The target is a short chain dehydrogenase/reductase from leotiomyceta.

Target sequence: MSRIGANSGVGFATAKVIACASEVFHVIMASRSLEKAKSAMSEIEAAGTKGLLSTVQLDVTDERSIEQAVALVNQKFGRLDVLVNNAAAGSIDPDVKTRFQLCMDTNVIGPAVVSAAFRPLLLKSQKPYSIYVSSGLGSMAKASDPTSITYRSSTNGEAYRASKAALNMIALQESIGFSSTALKVFVVCPGFVRSNLRGQSEEARSGWGKAGDPQVSGETILSVIQGERDADAGQFVHRDGVYPW

Starting minibinder sequence: SDDEDLTPEERRRRLRRSSLVDPDIDFDEVAKRGLVMIIPDQSEINDDVDLPEEEKRRRIREMFGLGDI

Structure prediction before any mutation:
């Protein structure tokens, strides 16, 4: 048992929820590692999919890989209906600059470049969605509210939190800038859910026993792409409503 | 085109470079479907740092604030 199938987190759960929900979906799992994407795809298919799954190599920090992925999607389909930017990184490096560079490169610059590159394909869709998986930790309203659990100083967490706030602004600017098109933009808070983002140990993945099932996050995103949240387009949404910026 | 004539190793190499090529996919039917791209596999913590394990755990917990959502 050399490999423990620990596929978890918002991206995996979202792919699974969508692919299992309806035959109308084709989910492309984009990953730095095709081997991991194929393993995740096989696991989802074993759960009984209704839609189609495929994979493409894409590293959000590698512009060439992004261009190649765009070229493949354009060649095969000529459009894209939904883009979910879910890649994220955190850093506990003691060096402030190192923490910020990593978080900004992966959580901000990567999604910005990916979205710009795929936007022409999204604009060919009749009902396109651009979705950014952010975090409640990126809410400035919550961060400045003394009654909020996120009202706390974090000397090593500020880079991650700042990067998610920056991602929220990128999404807001996209929504405003393309408001005359069919494109609907959402920022999604996935909830505190089981994820590899906190590390590989069971303790970290489970959020010290407090993390919920990322299926909830996938269901939130499914509700968005099914049009159930269209009245909240351009907003920072979560399962139960609209999250403050 | 000639994907059926490839060796198993050649097919694996093609799949690693372009996994959108699947002979069982009906692309006319895919054109009718909602095409969803998800970038799921870049969610990690950089914890390859010279710190004691207890300090790493403390910093990770501090970063993410328990019960924040």
């Amino acid at each position: 048992m050399s490999r423990i199938g620990a596929n978890s987190g918002v991206g995996f759960a979202t792919a699974k929820v969508i692919a299992c929900a309806s035959e109308v979906f084709h989910v492309i799992m984009a990953s730095r590692s095709l081997e991991k994407a194929k393993s995740a795809m096989s696991e989802i298919e074993a759960a009984g999919t209704k839609g189609l799954l495929s994979t493409v190599q894409l590293d959000v920090t590698d512009e060439r890989s992004i261009e190649q992925a765009v070229a493949l999607v354009n060649q095969k389909f000529g459009r894209l209906d939904v883009l979910v930017n879910n890649a994220a990184a955190g850093s506990i490096d003691p060096d402030v600059k190192t923490r910020f560079q990593l978080c900004m490169d992966t959580n901000v610059i990567g999604p910005a470049v990916v979205s710009a590159a795929f936007r022409p394909l999204l604009l060919k869709s009749q009902k396109p969605y651009s979705i950014y998986v952010s975090s409640g930790l990126g809410s400035m309203a919550k961060a400045s509210d003394p009654t909020s659990i996120t009202y706390r100083s974090s000397t090593n967490g500020e880079a991650y939190r700042a990067s998610k706030a920056a991602l929220n602004m990128i999404a807001l600017q996209e929504s405003i800038g393309f408001s005359s098109t069919a494109l609907k933009v959402f920022v999604v808070c996935p909830g505190f859910v089981r994820s590899n983002l906190r590390g590989q140990s069971e303790e970290a993945r489970s959020g010290w026993g407090k993390a919920g099932d990322p299926q909830v996050s996938g269901e939130t995103i499914l509700s968005v792409i099914q049009g159930e949240r269209d009245a909240d387009a351009g907003q920072f949404v979560h399962r139960d409503g609209v999250y403050p910026w | 085109s000639d994907d059926e004539d490839l060796t198993p190793e050649e097919r694996r190499r093609r799949l690693r470079r372009s996994s959108l090529v699947d002979p069982d996919i009906d692309f006319d039917e895919v054109a009718k479907r909602g095409l969803v791209m998800i970038i799921p596999d870049q969610s990690e913590i950089n914890d390859d740092v010279d710190l004691p394990e207890e300090e790493k755990r403390r910093r990770i917990r501090e970063m993410f604030g328990l019960g924040d959502i």

All structures and effects described here are computational predictions, and none has been confirmed by experiment.

## Design 1: R17M/I60L

R17M/I60L is predicted to leave binding about level with the starting design, which remains the template. Binder loop position 17 has no stable contact as arginine or methionine. In helix 3, Leu60 still rests against target Ile92 and Trp208 but gives up Arg198, at no evident net cost.

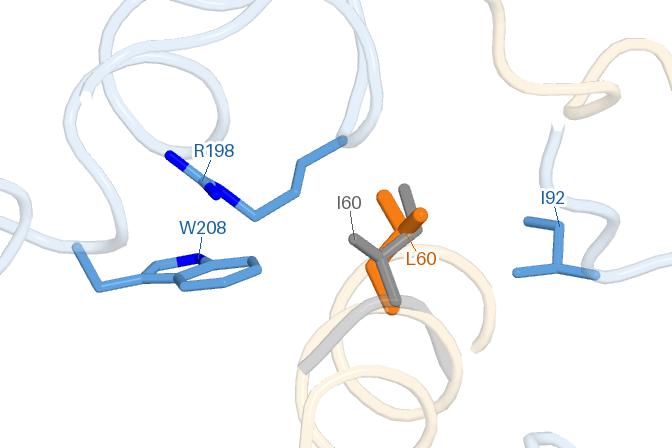
I60L beside target Ile92, Arg198 and Trp208, with the old side chain gray, the new one orange and target residues blue. The close-ups each come from a single predicted structure, whose polar contacts are dashed; the discussion ignores those that don't recur across predictions.

## Design 2: P40S

P40S is predicted to improve binding and enters the template. At the end of binder strand 1, Pro40 lies against target Met29 and Ala30, whereas Ser40 touches target Gly11 and forms a backbone hydrogen bond with Ala30. Serine supplies the amide hydrogen that proline lacks, which plausibly extends the strand pairing.

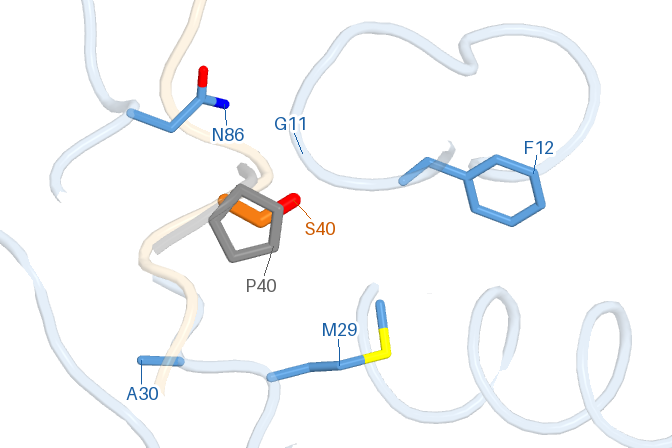
P40S with target Gly11, Met29, Ala30 and Asn86.

## Design 3: S18F/R61K

The S18F/R61K design is predicted to bind better, and both mutations carry forward. Binder loop residue Ser18 offers only a backbone hydrogen bond to target Thr55. Phe18 lays its ring against target His26, Leu52 and Ser54 and pairs with the backbone of Leu53 and Thr55. Binder position 61 touches target Trp208 either way, so the loop is the likelier source of the gain, although neither mutation is tested alone.

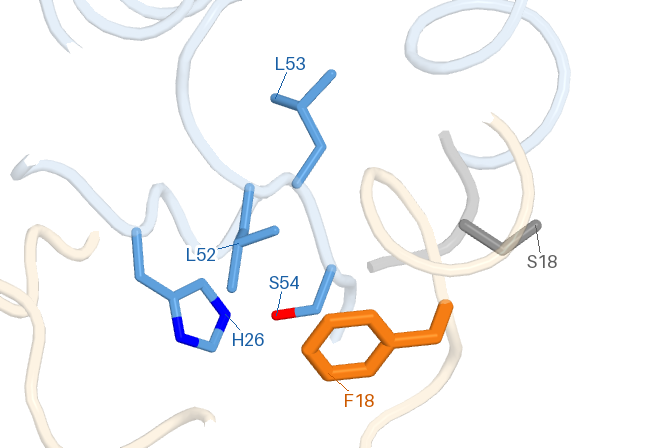
S18F near target His26, Leu52, Leu53 and Ser54, with the old binder overlaid on the new pose.

## Design 4: F18W/L35Y

With F18W/L35Y, predicted binding is essentially unchanged, and the template stays. Binder Trp18 holds none of the phenylalanine's contacts. In strand 1, Tyr35 preserves the backbone pairing while exchanging target Ile28 for Arg79. The contacts do not explain why releasing position 18 carries no net penalty.

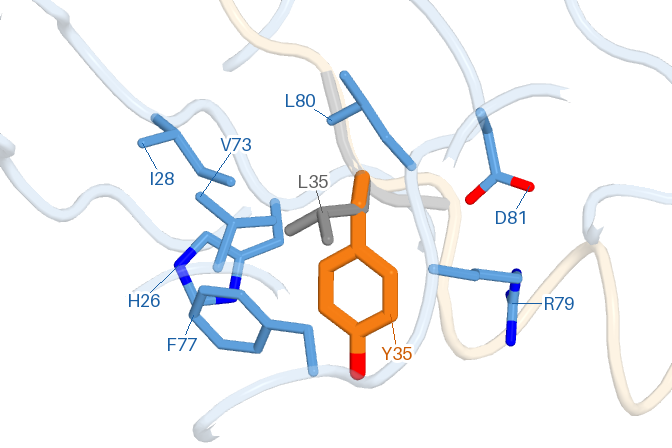
L35Y among target His26, Ile28, Phe77, Arg79 and Leu80.

## Design 5: M37R

M37R is predicted to impair binding and is dropped. Binder Met37, midway along strand 1, fills a hydrophobic pocket formed by target Ile28, Ala30, Leu80, Leu83 and Phe118. Arg37 instead lies against target Phe25, Val82 and Ile225, and its backbone partners switch from Val82 and Val84 to His26 and Ile28. The cost of burying a charge probably drives this rearrangement.

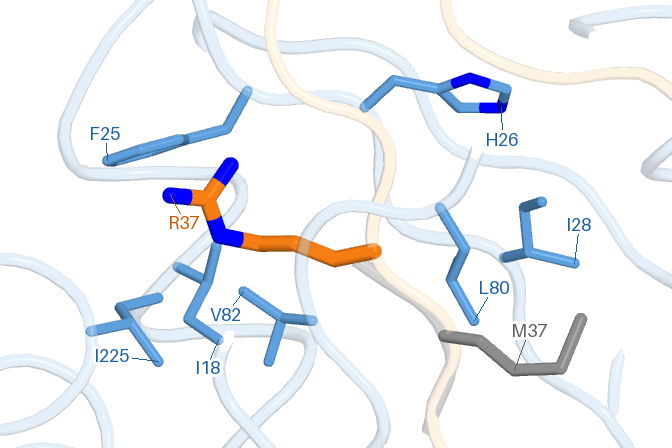
M37R with target Phe25, His26, Ile28, Leu80, Val82 and Ile225.

## Design 6: R59Y/F64A

The R59Y/F64A design is predicted to bind worse, so the template stands. In binder helix 3, Tyr59 removes a positive charge near target Arg99 but also loses a hydrogen bond to Asn156. Binder Phe64 nestles against target Tyr160, Leu197 and Arg198, while Ala64 reaches only Phe192. Lost aromatic packing is a plausible cause, though either mutation could contribute.

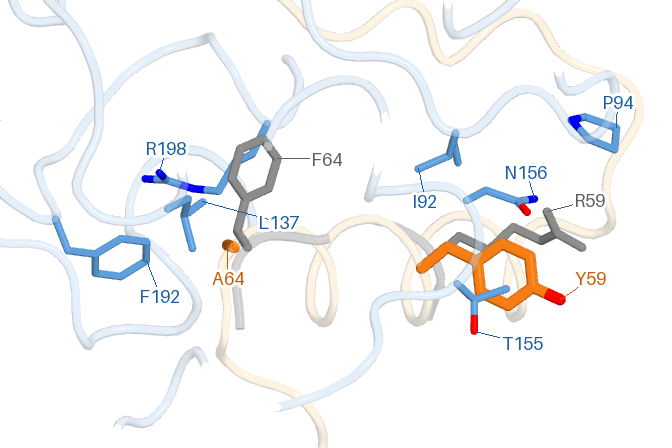
F64A and R59Y with target Ile92, Thr155, Asn156, Phe192 and Arg198.

## Design 7: V21D/V36P

V21D/V36P is predicted to improve binding and becomes the template. Binder loop position 21 touches target Leu72 before and after. In strand 1, Pro36 keeps the backbone bond to target His26, loses the one to Ile28, and moves from Val27 and Val82 onto Phe25. The strand's register, meaning which residues pair across it, also changes: binder Met37 now pairs with target Asp81 and Val82. Proline may prompt this slide, but the reason for the gain is unclear.

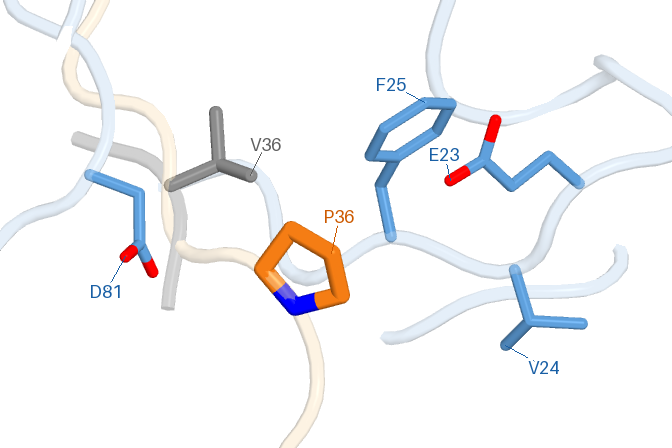
V36P near target Glu23, Val24, Phe25 and Asp81, with the old binder overlaid on the new pose.

## Design 8: F18N/I38W/K56M

F18N/I38W/K56M is predicted to impair binding and is not kept. The pose shifts, with binder Trp38 entering the target pocket around Ile28, Leu83 and Phe118, away from the isoleucine's site near Ile18 and Phe25. Binder Asn18 touches only target Met41, abandoning the pairing with Leu53 and Thr55, while binder position 56 stays on target Ile92. The displaced loop or a crowded pocket could outweigh the tryptophan's extensive packing.

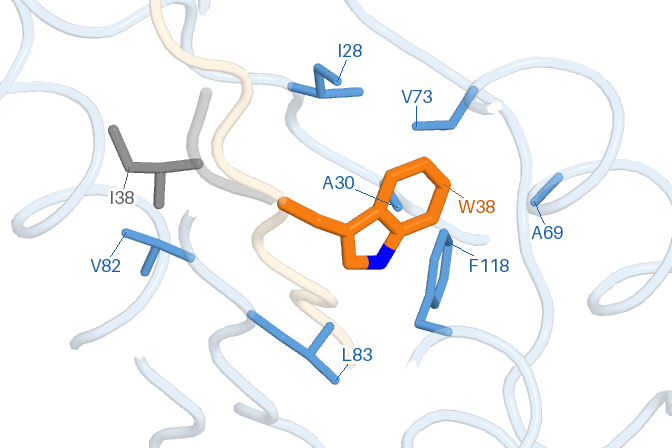
I38W among target Ile28, Ala30, Val73, Leu83 and Phe118.

## Design 9: F27P/N46R/I60W

Combining F27P/N46R/I60W gives a design predicted to bind worse, and the template is retained. In a shifted pose, binder Pro27 keeps target Lys76 but loses Phe77. Binder position 46 leaves target Asn196 and Gly199 to pair with Gly90 and Ile92, and binder Trp60 adds target Gly90, Ser91 and Gly199 to its neighbors. Proline may destabilize helix 2, but its effect cannot be separated from the others.

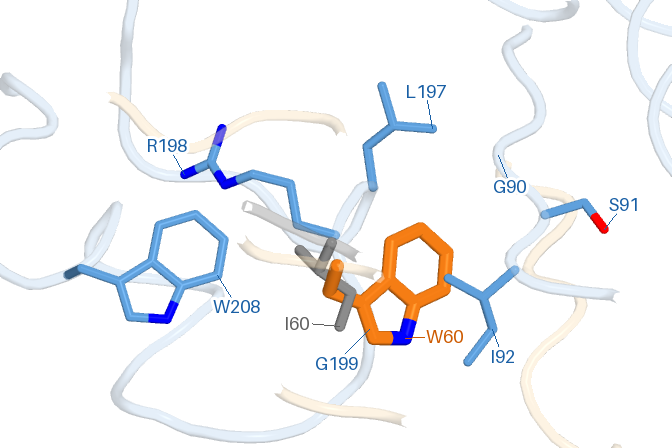
I60W with target Gly90, Ser91, Ile92, Arg198, Gly199 and Trp208.

## Design 10: M37V

M37V is predicted to improve binding and is carried forward. Whereas binder Met37 pairs with target Asp81 and Val82, Val37 pairs with His26 and Ile28 and leans on Phe25 and Val82. In this register, binder Ile38 occupies the pocket that originally held Met37. Arginine at 37 takes a similar position with the opposite outcome, albeit on an earlier template, suggesting that the site suits a compact, hydrophobic, strand-favoring residue.

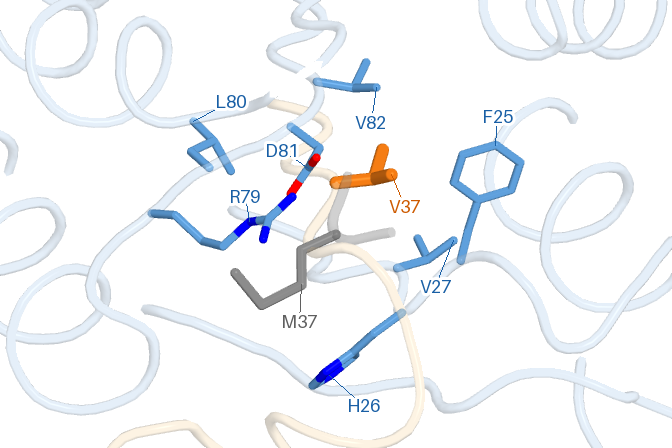
M37V with target Phe25, His26, Asp81 and Val82.

## Design 11: R17H/F18A/S40P

The R17H/F18A/S40P design is predicted to bind worse and is set aside. Binder His17 loses the salt bridge to target Glu45, and binder Ala18 keeps its backbone bond to target Thr55 but no longer covers His26 and Ser54. Binder Ser40, by now hydrogen bonded to target Val84, Asn86 and Ala87, gives way to a proline that merely touches Leu83. Each mutation removes an interaction, so all may contribute.

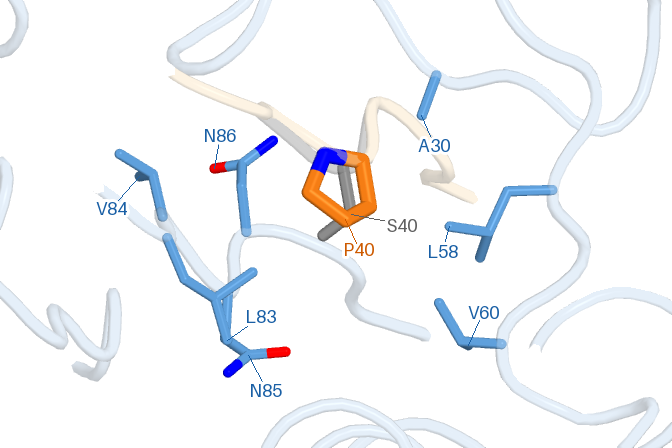
S40P beside target Leu83, Val84, Asn85 and Asn86.

## Design 12: P36H/E62Y

P36H/E62Y is predicted to impair binding, leaving the template as it is. Binder His36 gains hydrogen bonds to target His26 and Asp81 but loses the proline's packing against Arg79 and Leu80. In helix 3, Tyr62 forfeits hydrogen bonds to target Asn156 and Arg161, and binder Arg59 also lets go of Asn156. Disrupting this polar network may cost more than the histidine recovers.

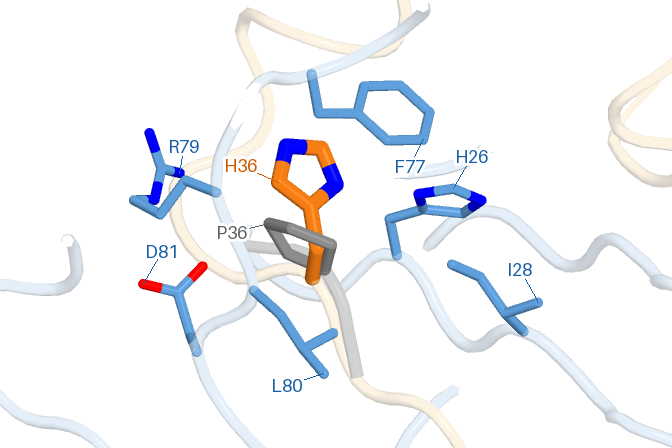
P36H with target His26, Phe77, Arg79, Leu80 and Asp81.

## Design 13: F27K

The F27K design is predicted to bind worse and is dropped. In binder helix 2, both side chains touch target Lys76, but with lysine the nearby binder Ala31 loses target Phe77. An aromatic ring can cover the aliphatic stem of Lys76, whereas a second lysine probably brings charge repulsion.

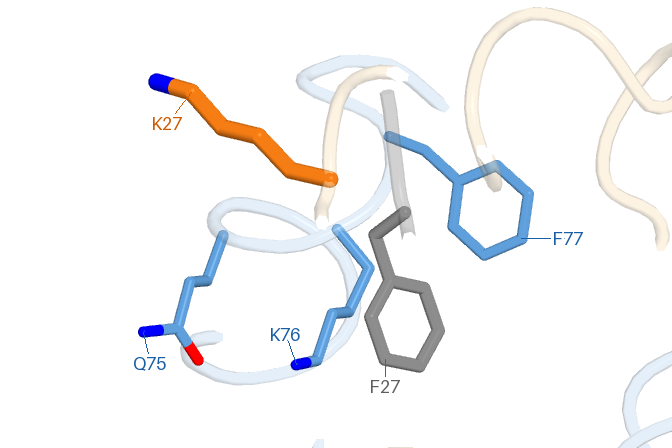
F27K next to target Gln75, Lys76 and Phe77.

## Design 14: S43K/L66M

S43K/L66M makes no clear difference to predicted binding and is not adopted. In binder strand 2, Ser43 only grazes the target, while Lys43 hydrogen bonds to target Asn86 and touches Ala88. Binder loop position 66 moves from target Phe192 and Trp208 to Ile149 and Arg152. Losses elsewhere, including the backbone bonds of binder Glu62, may offset the gains.

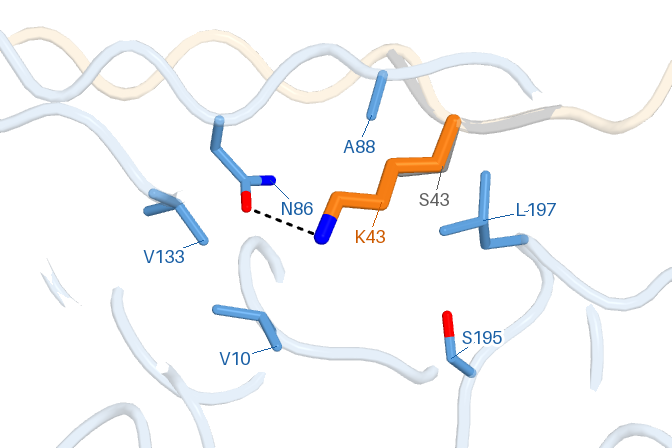
S43K with target Asn86, Ala88 and Leu197.

## Design 15: D41V

D41V is predicted to impair binding, so the template keeps aspartate. Just beyond strand 1, binder Asp41 touches target Gly11 and pairs with Ala30. Val41 instead touches target Leu58 and pairs with Val84 and Asn86, while binder Leu35 loses its backbone bonds to target Val24 and His26. A hydrophobic residue here appears to draw the strand into a less favorable register.

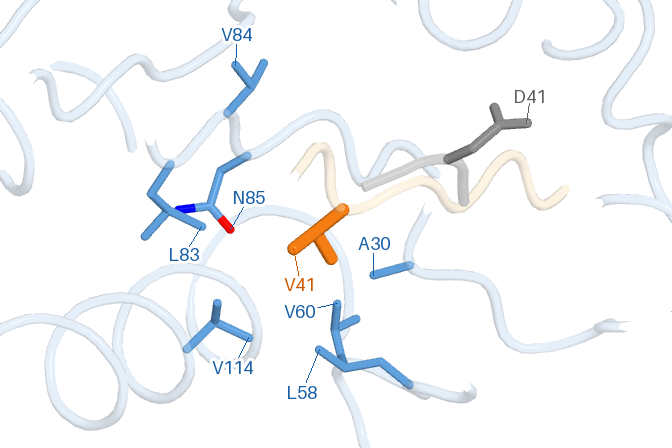
D41V near target Ala30, Leu58 and Val84, with the old binder overlaid on the new pose.

## Design 16: R13Q/S19V

With R13Q/S19V, the design is predicted to bind worse, and neither mutation is kept. Binder position 13, in helix 1, makes no lasting contact in either form. Binder Ser19 brushes target Thr55, whereas Val19 brushes Arg79 and Gln126. The loop's relocation may account for the result, since binder Phe18 loses target Ser54 and Thr55, and binder Leu20 loses target Ile28.

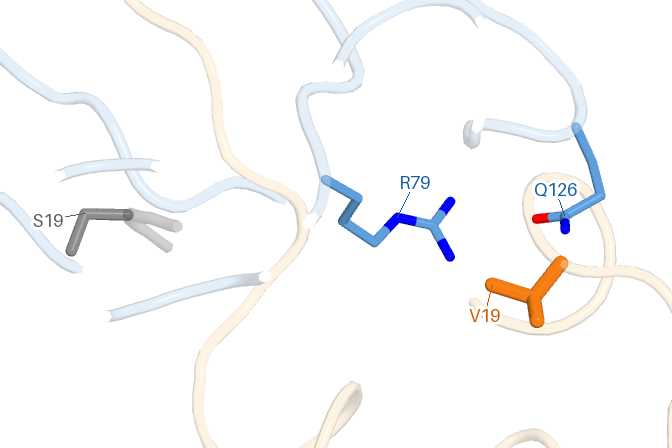
S19V near target Arg79 and Gln126, with the old binder overlaid on the new pose.

## Design 17: F27W/I38T/S40M

F27W/I38T/S40M is predicted to impair binding and is discarded. Binder Trp27 comes away from target Lys76. Binder Thr38 keeps its backbone pairing but, being smaller and more polar than isoleucine, no longer reaches target Ile28 or Phe118. Binder Met40 trades the serine hydroxyl's hydrogen bonds for packing against target Leu58, Val60, Asn85 and Ala87. An underfilled pocket is one of several possible causes.

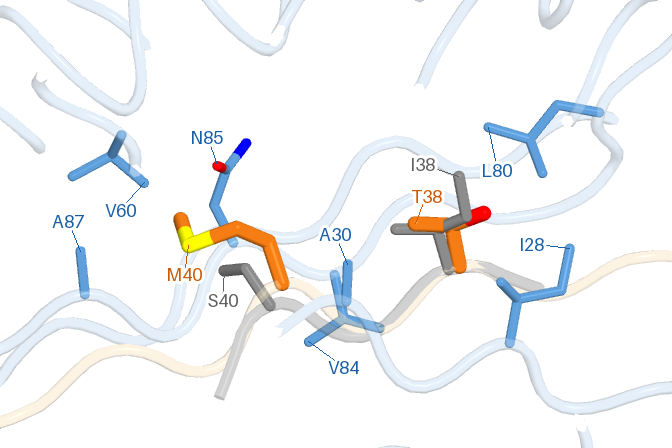
I38T and S40M with target Ile28, Val60, Leu80, Val84 and Ala87.

## Design 18: R17I/E44Y/L66Y

The R17I/E44Y/L66Y design is predicted to bind better and becomes the template. Binder Ile17 replaces a salt bridge to target Glu45 with packing against Met41, Ser42 and Glu45. In strand 2, Tyr44 gives up a salt bridge to target Arg32, keeps the pairing with Ala88 and Gly90, and settles onto Ala89 and Leu102. Binder Tyr66 moves from target Phe192 and Trp208 to Ile149 and Arg152. Met66 makes that move in a design with no net gain, which tentatively points to positions 17 and 44.

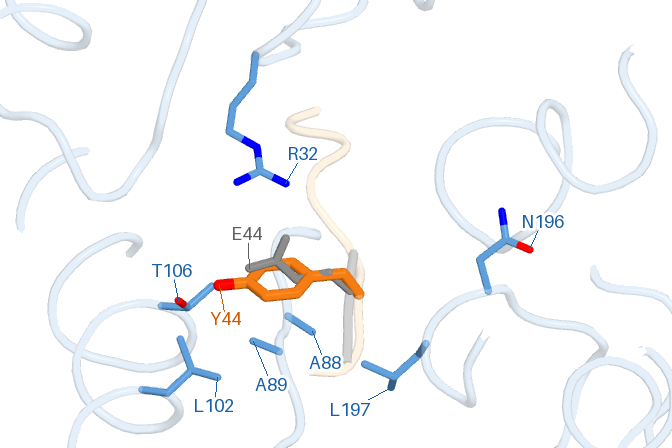
E44Y with target Arg32, Ala88, Ala89 and Leu102.

## What the predictions favor

Design 18 is the best overall and is predicted to bind far better than the start. It carries R17I/S18F/V21D/V36P/M37V/S40 in its loop and first strand, the last arising from P40S, together with E44Y/R61K/L66Y.

Final sequence: SDDEDLTPEERRRRLRIFSLDDPDIDFDEVAKRGLPVIISDQSYINDDVDLPEEEKRRRIKEMFGYGDI

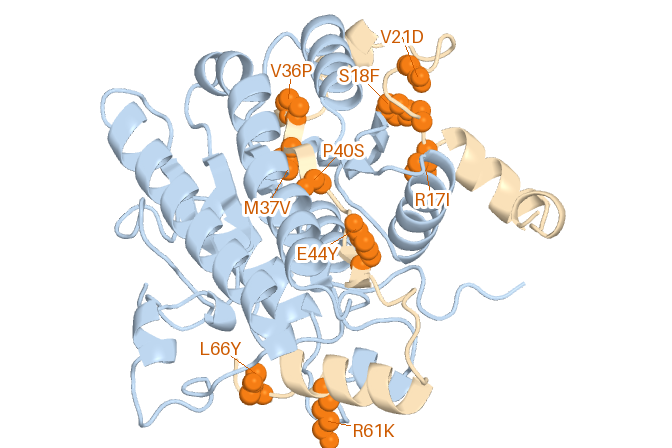
The final complex, with the target pale blue, the binder pale orange and side chains that differ from the start as orange spheres.

The predictions favor a binder whose strand 1 pairs with target Val24 to Ala30 on one side and Asp81 to Val84 on the other. That strand wants a compact hydrophobic residue at 37, an aliphatic one such as isoleucine at 38 for the pocket by target Phe118, and a small hydrogen bond donor at 40. Aspartate is preferred to valine at 41. Strand 2 continues the pairing along target Ala88 to Ile92 and accommodates an aromatic ring at 44.

Around this core, the favored binder has phenylalanine at 27 against target Lys76, nonpolar residues at 17, 18 and 20, and a helix 3 that offers Glu62 to target Asn156 and Phe64 to target Tyr160 and Leu197. Apart from position 27, these preferences rest on combined mutations or contacts alone and are less certain.

The predictions argue against a positive charge at binder positions 27 and 37 and, more tentatively, against proline at 40, threonine or tryptophan at 38, and alanine at 64. Because strand 1 readily changes register, a mutation that adds local contacts can still be predicted to impair binding, so the pairing along the whole strand deserves a check after every change.